# Side-chain replacements in a minibinder against ferredoxin

The target is a ferredoxin from Actinomycetes.

Target sequence: MAYVVTEACIDVQDRACMEECPVDCIYPGERMMYIHPDECVDCGKCMPACPSEAIHWEHKMPPEHQDFVEANALFVREQGFSGGGEDADPADGDHPIVARRRPR

Starting minibinder: SRRRMRLEAVREMSEVVVLFEREGLPESQIRYAKEVVAALEAGEPSRISIPELKDSMRGVVAERDKNAGNPKKAAVAKRGMKVKMKILRFLRQ

Co-folded model of the target and the binder:
Amino acid sequence: MAYVVTEACIDVQDRACMEECPVDCIYPGERMMYIHPDECVDCGKCMPACPSEAIHWEHKMPPEHQDFVEANALFVREQGFSGGGEDADPADGDHPIVARRRPR
Amino acid sequence: SRRRMRLEAVREMSEVVVLFEREGLPESQIRYAKEVVAALEAGEPSRISIPELKDSMRGVVAERDKNAGNPKKAAVAKRGMKVKMKILRFLRQ
Repeated sequence: MAYVVTEACIDVQDRACMEECPVDCIYPGERMMYIHPDECVDCGKCMPACPSEAIHWEHKMPPEHQDFVEANALFVREQGFSGGGEDADPADGDHPIVARRRPR
Repeated sequence: SRRRMRLEAVREMSEVVVLFEREGLPESQIRYAKEVVAALEAGEPSRISIPELKDSMRGVVAERDKNAGNPKKAAVAKRGMKVKMKILRFLRQ
């Protein structure tokens, strides 16, 4: 289980979550930040730091955001992110459920 | 190679043990770090439980937070977390 970035982050990307992550497992996409579930240690530091309240713990995921669990996992694995989100270049896209979201 | 990555992990985690001892991190953290080094040195990385490694990382985060007013100790905790994350990535391969 991990913390998960959801819809409210799209087109915001405040990045406070990245600064708070002690294991540096939060990576930038084009429109949203993503948490690597295999690297997350469930410390919870990222959730209160997010000004958009976009981050939820997987155990308490609201049903309307459940698709974001897979979105975080597949995007970071597909991009091959490892070695720290702080040093990662932003990806040239997003997971499809994020990419098709209408811009704000 | 996998052998090269294991030996690098030994080197880095051995450094973390020394830093933890020098800066006075909790004995349980020092003991666990030594167990990790021993498993890697023996070529037995399967002895390192990923759930236990993650538990130890959460403990190091707590130590960093408790010691926000001690920059040397907080920096050592941060280094230990980074090295443990590298080991976690190695174990996942």

Every structure and every effect on binding described here comes from computation, and none has been measured.

## Helix 3 opposite the target's K45 and V41

The first mutant carries D65Q, in helix 3 of the binder, where the aspartate forms a salt bridge with the target's K45. With this replacement, the binder is predicted to hold the target more loosely than the starting design does. The glutamine cannot be placed reliably, so its contacts are unknown. An amide can still hydrogen bond but has no charge to offer a lysine, and the missing ion pair is the likely cost. The starting design remains the current lead.

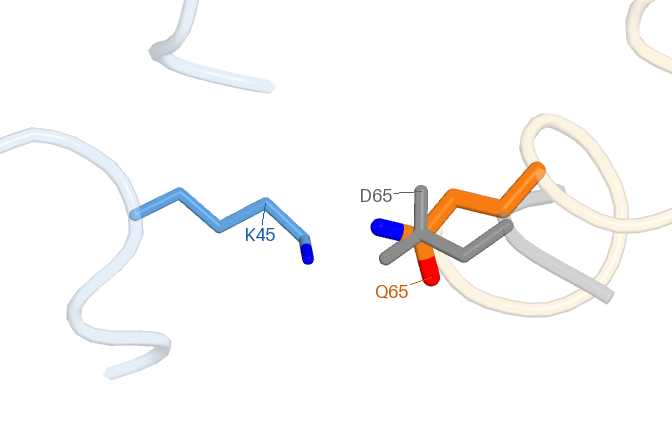
D65Q beside the target's K45, with the old side chain in gray, the new one in orange and the target's residues in blue. Only one of the repeated predictions is pictured each time, with dashes for its possible hydrogen bonds; the text goes by what most predictions agree on, which may be fewer bonds.

M57W, also in helix 3, replaces a methionine that rests against the target's V23 and V41. This variant's predicted affinity falls sharply. The modelling does not settle on a position for the tryptophan, but a reasonable guess is that a rigid indole is too bulky for the space a flexible methionine occupies beside these valines. M57 stays in the current lead.

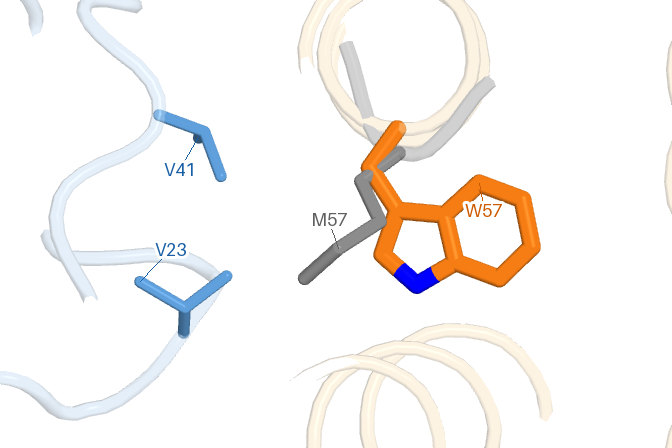
M57W with the target's V23 and V41.

## Around the target's D38 and E39

In helix 4, R92L replaces an arginine that lies against the target's D38 and forms salt bridges with D38 and E39. What this does to modelled binding is strengthen it greatly, and the mutant becomes the current lead. The leucine still touches D38, though the salt bridges are gone. The binder's L88 and R89 now press against E39, while its M57 loses contact with the target's V23 and its M81 with P22. Leucine favors a helix and is cheaper to strip of water than arginine, so it may let this end of helix 4 sit more snugly. An acidic patch need not be met with a positive charge at every position.

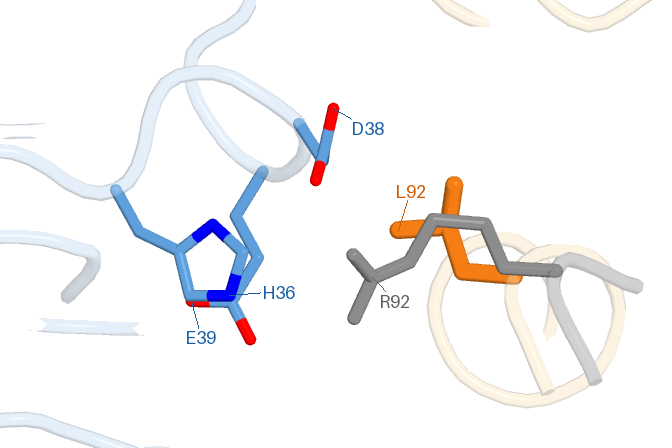
R92L near the target's H36, D38 and E39.

One turn back along the helix comes R89H. In the current lead, this arginine forms a salt bridge with the target's E39, touches both E39 and G83, and hydrogen bonds to the backbone of V23. The computed result is weaker binding, so the arginine is retained. Histidine hydrogen bonds to E39 and contacts both it and S82, but the salt bridge and the bond to V23 disappear, and the binder's L88 comes away from E39. A shorter, mostly neutral ring probably cannot serve the carboxylate and the target backbone together as a guanidinium can.

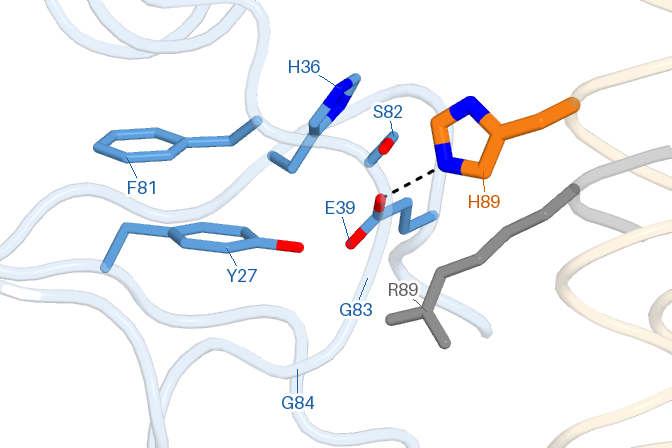
R89H among target residues including Y27, E39, S82 and G83.

K54R, in helix 3, changes a lysine that lies along the target's V41 and donates hydrogen bonds to the backbone of D38 and C40. The binder bearing it is predicted to engage the target far less tightly than the current lead does. Arginine keeps the bond to C40 but loses D38 and V41, and the binder's M81 shifts from the target's V23 to P22. Since the charge is unchanged, the explanation is probably geometric: a compact ammonium group can sit among backbone carbonyls that a broad, flat guanidinium fits poorly.

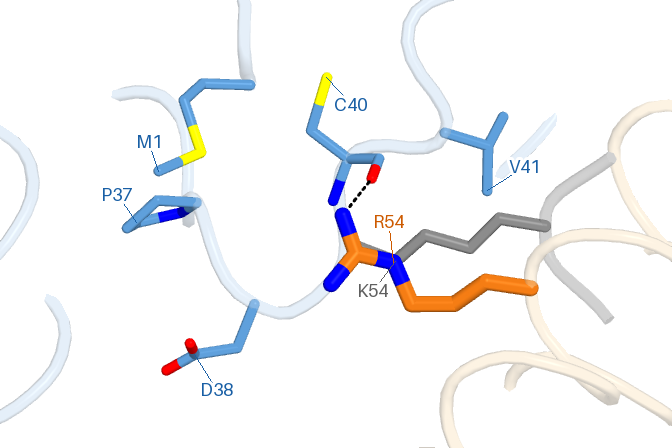
K54R with the target's P37, D38, C40 and V41.

Back in helix 4, L88K puts a lysine in place of the leucine that leans on the target's E39. This variant loses a great deal of predicted affinity. No dependable placement emerges for the lysine, so there are no new contacts to explain the loss. Possibly the position is sheltered enough that removing water from a charged group costs more than the nearby glutamate repays.

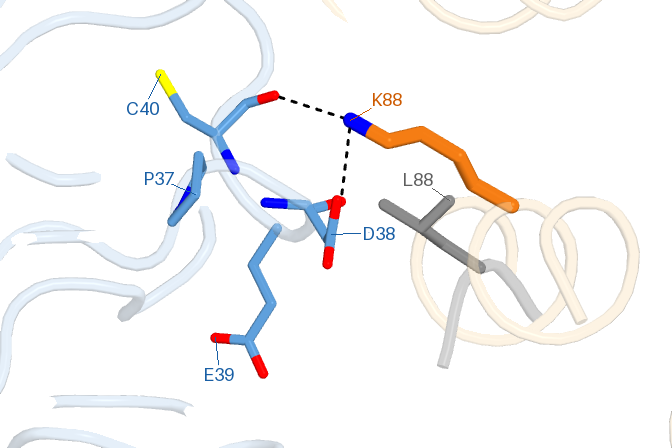
L88K alongside the target's P37, D38, E39 and C40.

## Along the target's V23 and its E39 to C43 loop

R58Y replaces a helix 3 arginine that contacts the target's V41 and hydrogen bonds to its backbone. With tyrosine here, the binder is expected to bind more loosely, and the current lead is unchanged. The ring lies against the target's D42 and C43 instead of V41. Elsewhere, the binder's K54 gains a bond to the backbone of P37 and its M81 touches P22. In this setting, those additions seem not to make up for letting go of V41.

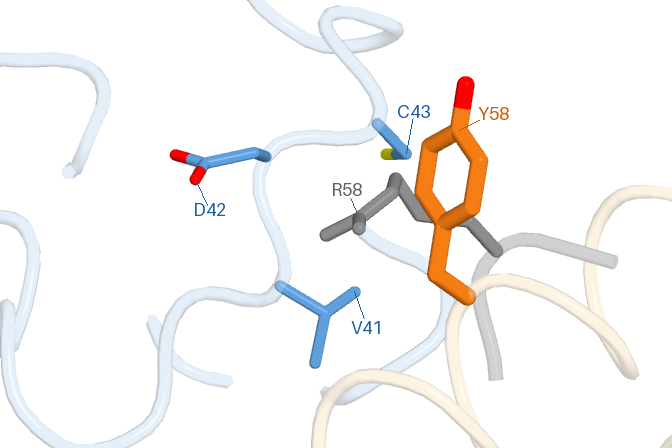
R58Y next to the target's V41, D42 and C43.

The next mutant is M85L, in helix 4, where methionine spans the target's V23 and E39. Its computed affinity drops steeply. Leucine keeps the contact with V23 but no longer reaches E39, and the other contacts are undisturbed. Both side chains are hydrophobic and similar in volume, which points to shape: the longer, unbranched methionine can apparently lie across both target loops, whereas leucine stops short.

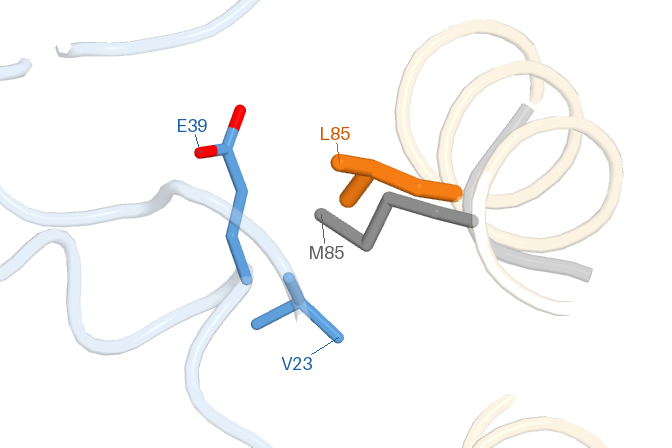
M85L with the target's V23 and E39.

L88H returns to the binder leucine that sits against the target's E39. Its predicted effect is to weaken binding severely. The histidine turns to D38, touching it and hydrogen bonding to its backbone, while the E39 contact goes and the binder's M81 parts from the target's V23. Taken with the lysine result, this suggests that position 88 is better filled by a nonpolar side chain against the glutamate than by a polar one, even one that finds a hydrogen bond.

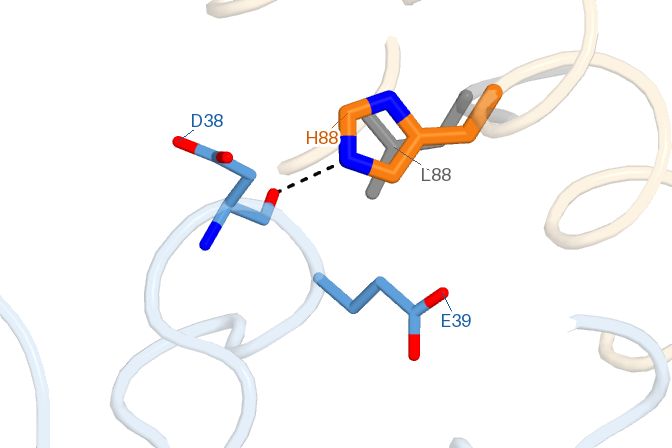
L88H beside the target's D38 and E39.

M57I alters the helix 3 methionine, which in the current lead touches only V41 on the target. The computation gives tighter binding, and M57I joins R92L in the current lead. Isoleucine contacts the same valine, so the visible differences lie around it: the binder's K54 adds a hydrogen bond to the backbone of P37, its M81 meets P22, and its R58 rests less against V41. A compact, less flexible hydrophobe may seat helix 3 better, which would also fit the poor showing of the much larger tryptophan.

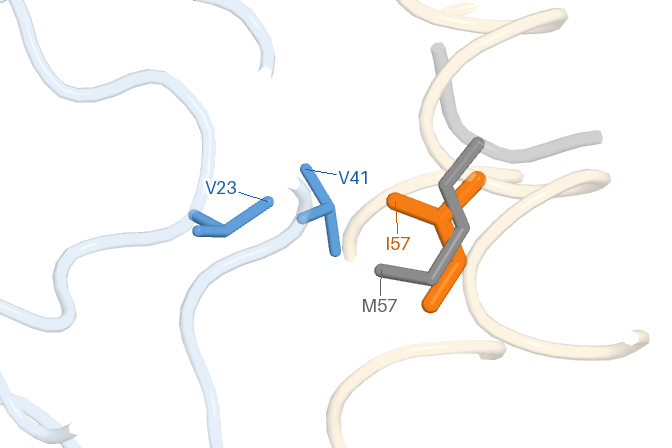
M57I with the target's V23 and V41.

## The binder surface outside the contact patch

S28D changes a serine in helix 2 that has no consistent contact with the target. With this replacement, the binder is predicted to bind about as well as the current lead, and it is not carried forward. The aspartate finds no partner on the target either. The binder's R58 settles against the target's V41 again, with no evident benefit.

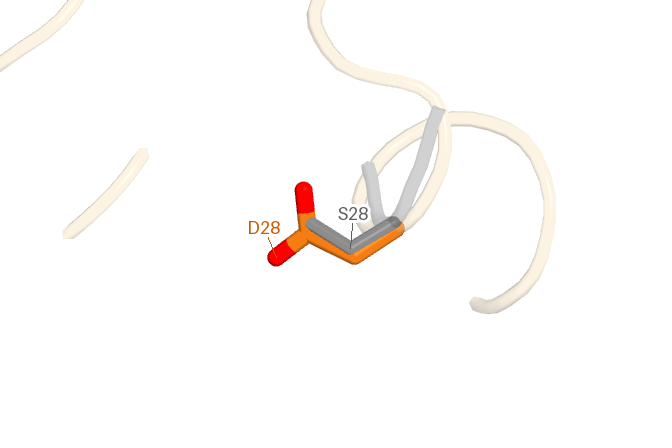
S28D on the binder, with no target residue near enough to draw.

P51D replaces a proline early in helix 3, likewise without any regular contact across the interface. The variant's modelled affinity is essentially maintained, and the current lead keeps its proline. The aspartate also stays clear of the target. Both residues are generally comfortable in the first turn of a helix, which may be why the exchange matters so little this close to the binder's K54.

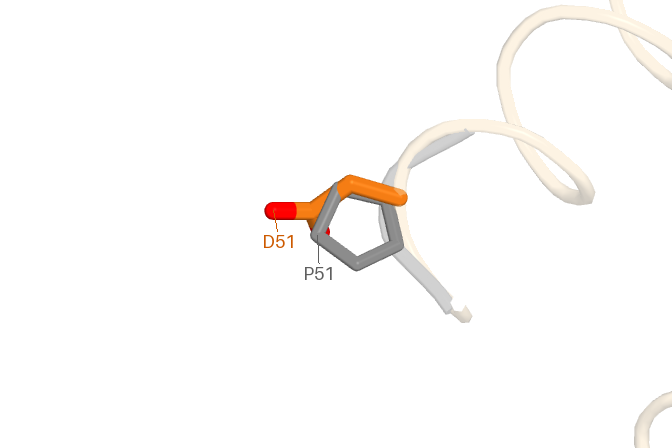
P51D, shown without target residues because none lies close by.

P45D falls in a binder loop, at a proline that makes no lasting contact with the target. What it does to predicted binding is leave it much as it is, so the current lead stands. The aspartate picks up no interaction with the target. As at positions 28 and 51, the added negative charge is presumably too far from the target's acidic loop to be felt.

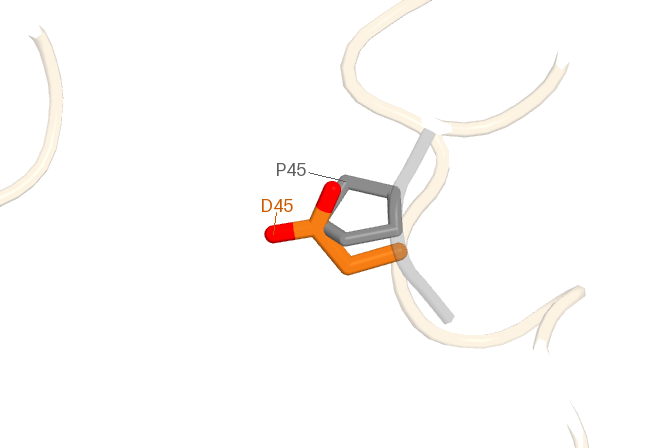
P45D in a binder loop, too distant from the target for any of its residues to appear.

## Helix 4 opposite the target's P22 and V23

M81I replaces a helix 4 methionine that lies on the target's P22 in the current lead. Tighter binding is computed for this mutant, which becomes the current lead and now carries R92L, M57I and M81I. The isoleucine only grazes the target's P22 and V23, so the contacts do not explain the gain. One possibility is that a shorter, stiffer side chain gives up less freedom on binding than the methionine, whose partners vary from mutant to mutant.

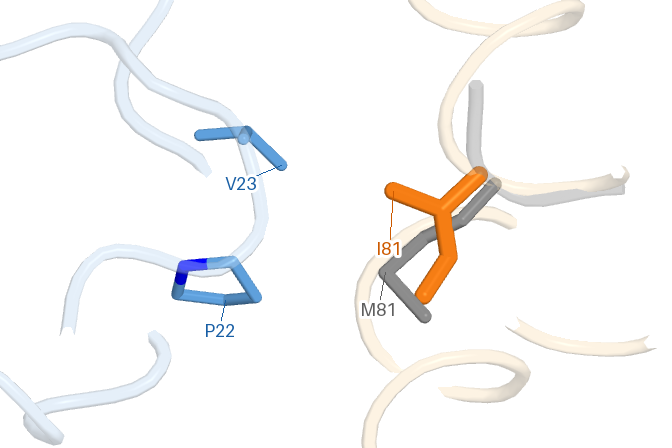
M81I facing the target's P22 and V23.

M85L is now made with isoleucines at binder positions 57 and 81, and the methionine it replaces still bridges the target's V23 and E39. The binder bearing it is predicted to engage the target much less tightly than the current lead does. Once more leucine reaches only V23, and this time the binder's K54 also loses its bond to the backbone of P37. The same large penalty in both backgrounds strengthens the inference that reach toward E39 matters here.

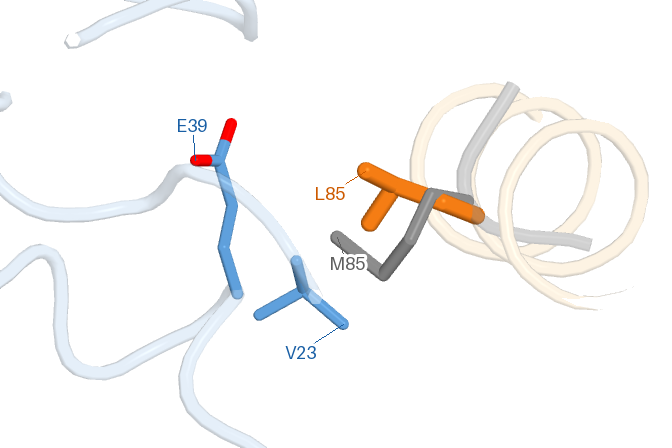
M85L in the later background, with the target's V23 and E39.

M85W exchanges that same methionine, with its V23 and E39 contacts, for a large aromatic side chain. This variant loses affinity in the prediction, though less than the leucine variant does. Tryptophan touches the target's V23, D24, C25 and E39 and hydrogen bonds to the E39 backbone. Around it, the binder's R58 gains a salt bridge with D42, its I81 closes on P22 and its L92 reaches E39. However, the binder's R89 loses its hydrogen bonds to the backbone of V23 and D24, and its K54 loses the bond to P37. The indole has the reach, but its bulk seems to displace polar interactions worth more than the surface it adds. M85 is kept.

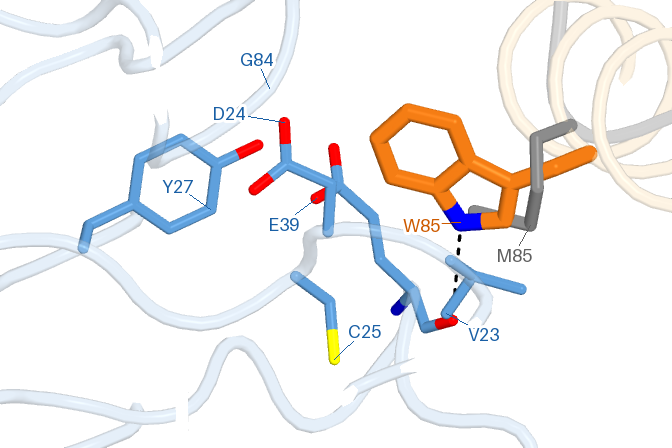
M85W among target residues including V23, D24, C25 and E39.

## Helix 3 and the target backbone around V41

K54L replaces the binder lysine that now hydrogen bonds to the backbone of the target's P37, D38 and C40 while lying against V41. With leucine here, the binder is expected to hold the target far more loosely. The new side chain's position is too uncertain to describe, but leucine has no donor to offer those carbonyls. Since arginine also fares badly, neither hydrophobic bulk nor positive charge seems sufficient, and the site probably needs lysine's small charged tip on its slender stem.

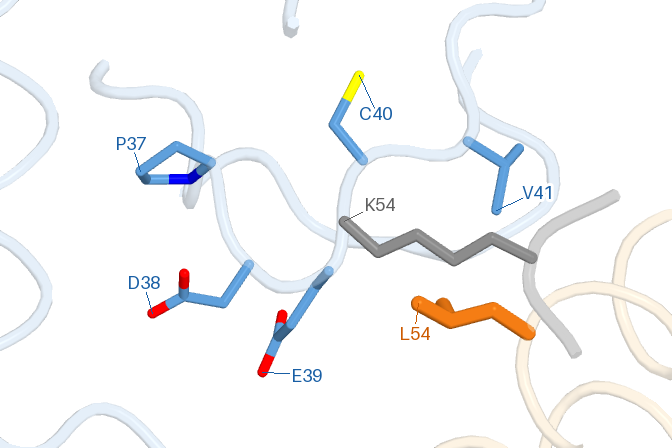
K54L beside the target's loop from P37 to V41.

R58Y is made in the current lead as well, where the arginine touches the target's V41 and hydrogen bonds to its backbone. The variant's predicted affinity is roughly maintained, and the replacement is not adopted. Tyrosine lacks the backbone bond, but here it contacts V41 as well as D42 and C43. Elsewhere, the binder's R89 comes against the target's S82, its L88 leaves E39, and its R64 approaches the like-charged K45 of the target. Keeping hold of V41 may be why tyrosine is tolerated now when it was costly earlier. The two backgrounds differ by both M57I and M81I, so neither can be singled out as the cause.

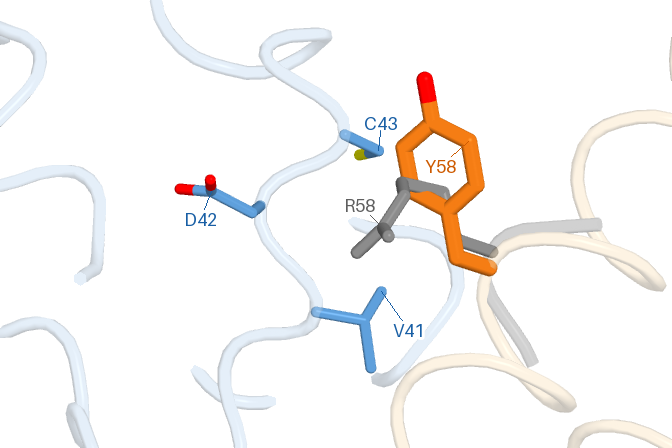
R58Y in the later background, with the target's V41, D42 and C43.

## The interface as a whole

The best design of the series combines M57I, M81I and R92L. It is predicted to bind far more tightly than the starting design, and its interface is modelled with confidence.

Final sequence: SRRRMRLEAVREMSEVVVLFEREGLPESQIRYAKEVVAALEAGEPSRISIPELKDSIRGVVAERDKNAGNPKKAAVAKRGIKVKMKILRFLLQ

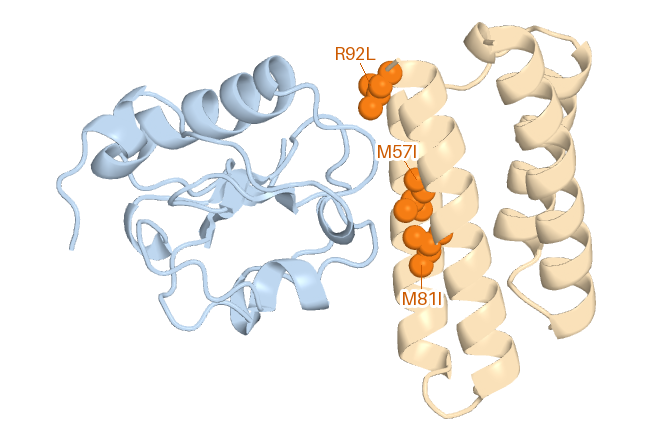
The whole final complex, with the target in pale blue, the binder in pale orange and the side chains that differ from the start as orange spheres.

The predictions favor a binder that lays helices 3 and 4 across the target's loops and anchors them with a few well-fitted charged side chains. Position 54 wants lysine, for the backbone of the target's P37, D38 and C40. Position 89 prefers arginine, which pairs with the target's E39 and bonds to the backbone of V23, D24 and S82, and position 65 prefers an acid opposite the target's K45. Arginine at 58 holds the target's V41, and tyrosine matches it in only one of the two backgrounds.

Between these anchors, the predictions favor nonpolar side chains of modest size: isoleucine at 57 against the target's V41, isoleucine at 81 near P22 and V23, and leucines at 88 and 92 against E39 and D38. Position 85 does best with methionine, long enough to span the target's V23 and E39 yet slim. The binder's V61 also covers the target's P22, though no mutant tests it, while aspartate at binder position 28, 45 or 51 makes little difference.

The changes to avoid, by these predictions, are tryptophan at 57 or 85, leucine at 85, lysine or histidine at 88, arginine or leucine at 54, and loss of the charge at 65 or 89. Although this face of the target is acidic, positive charge appears to help only where its geometry suits the site, and a side chain that touches more of the target does not necessarily improve predicted binding.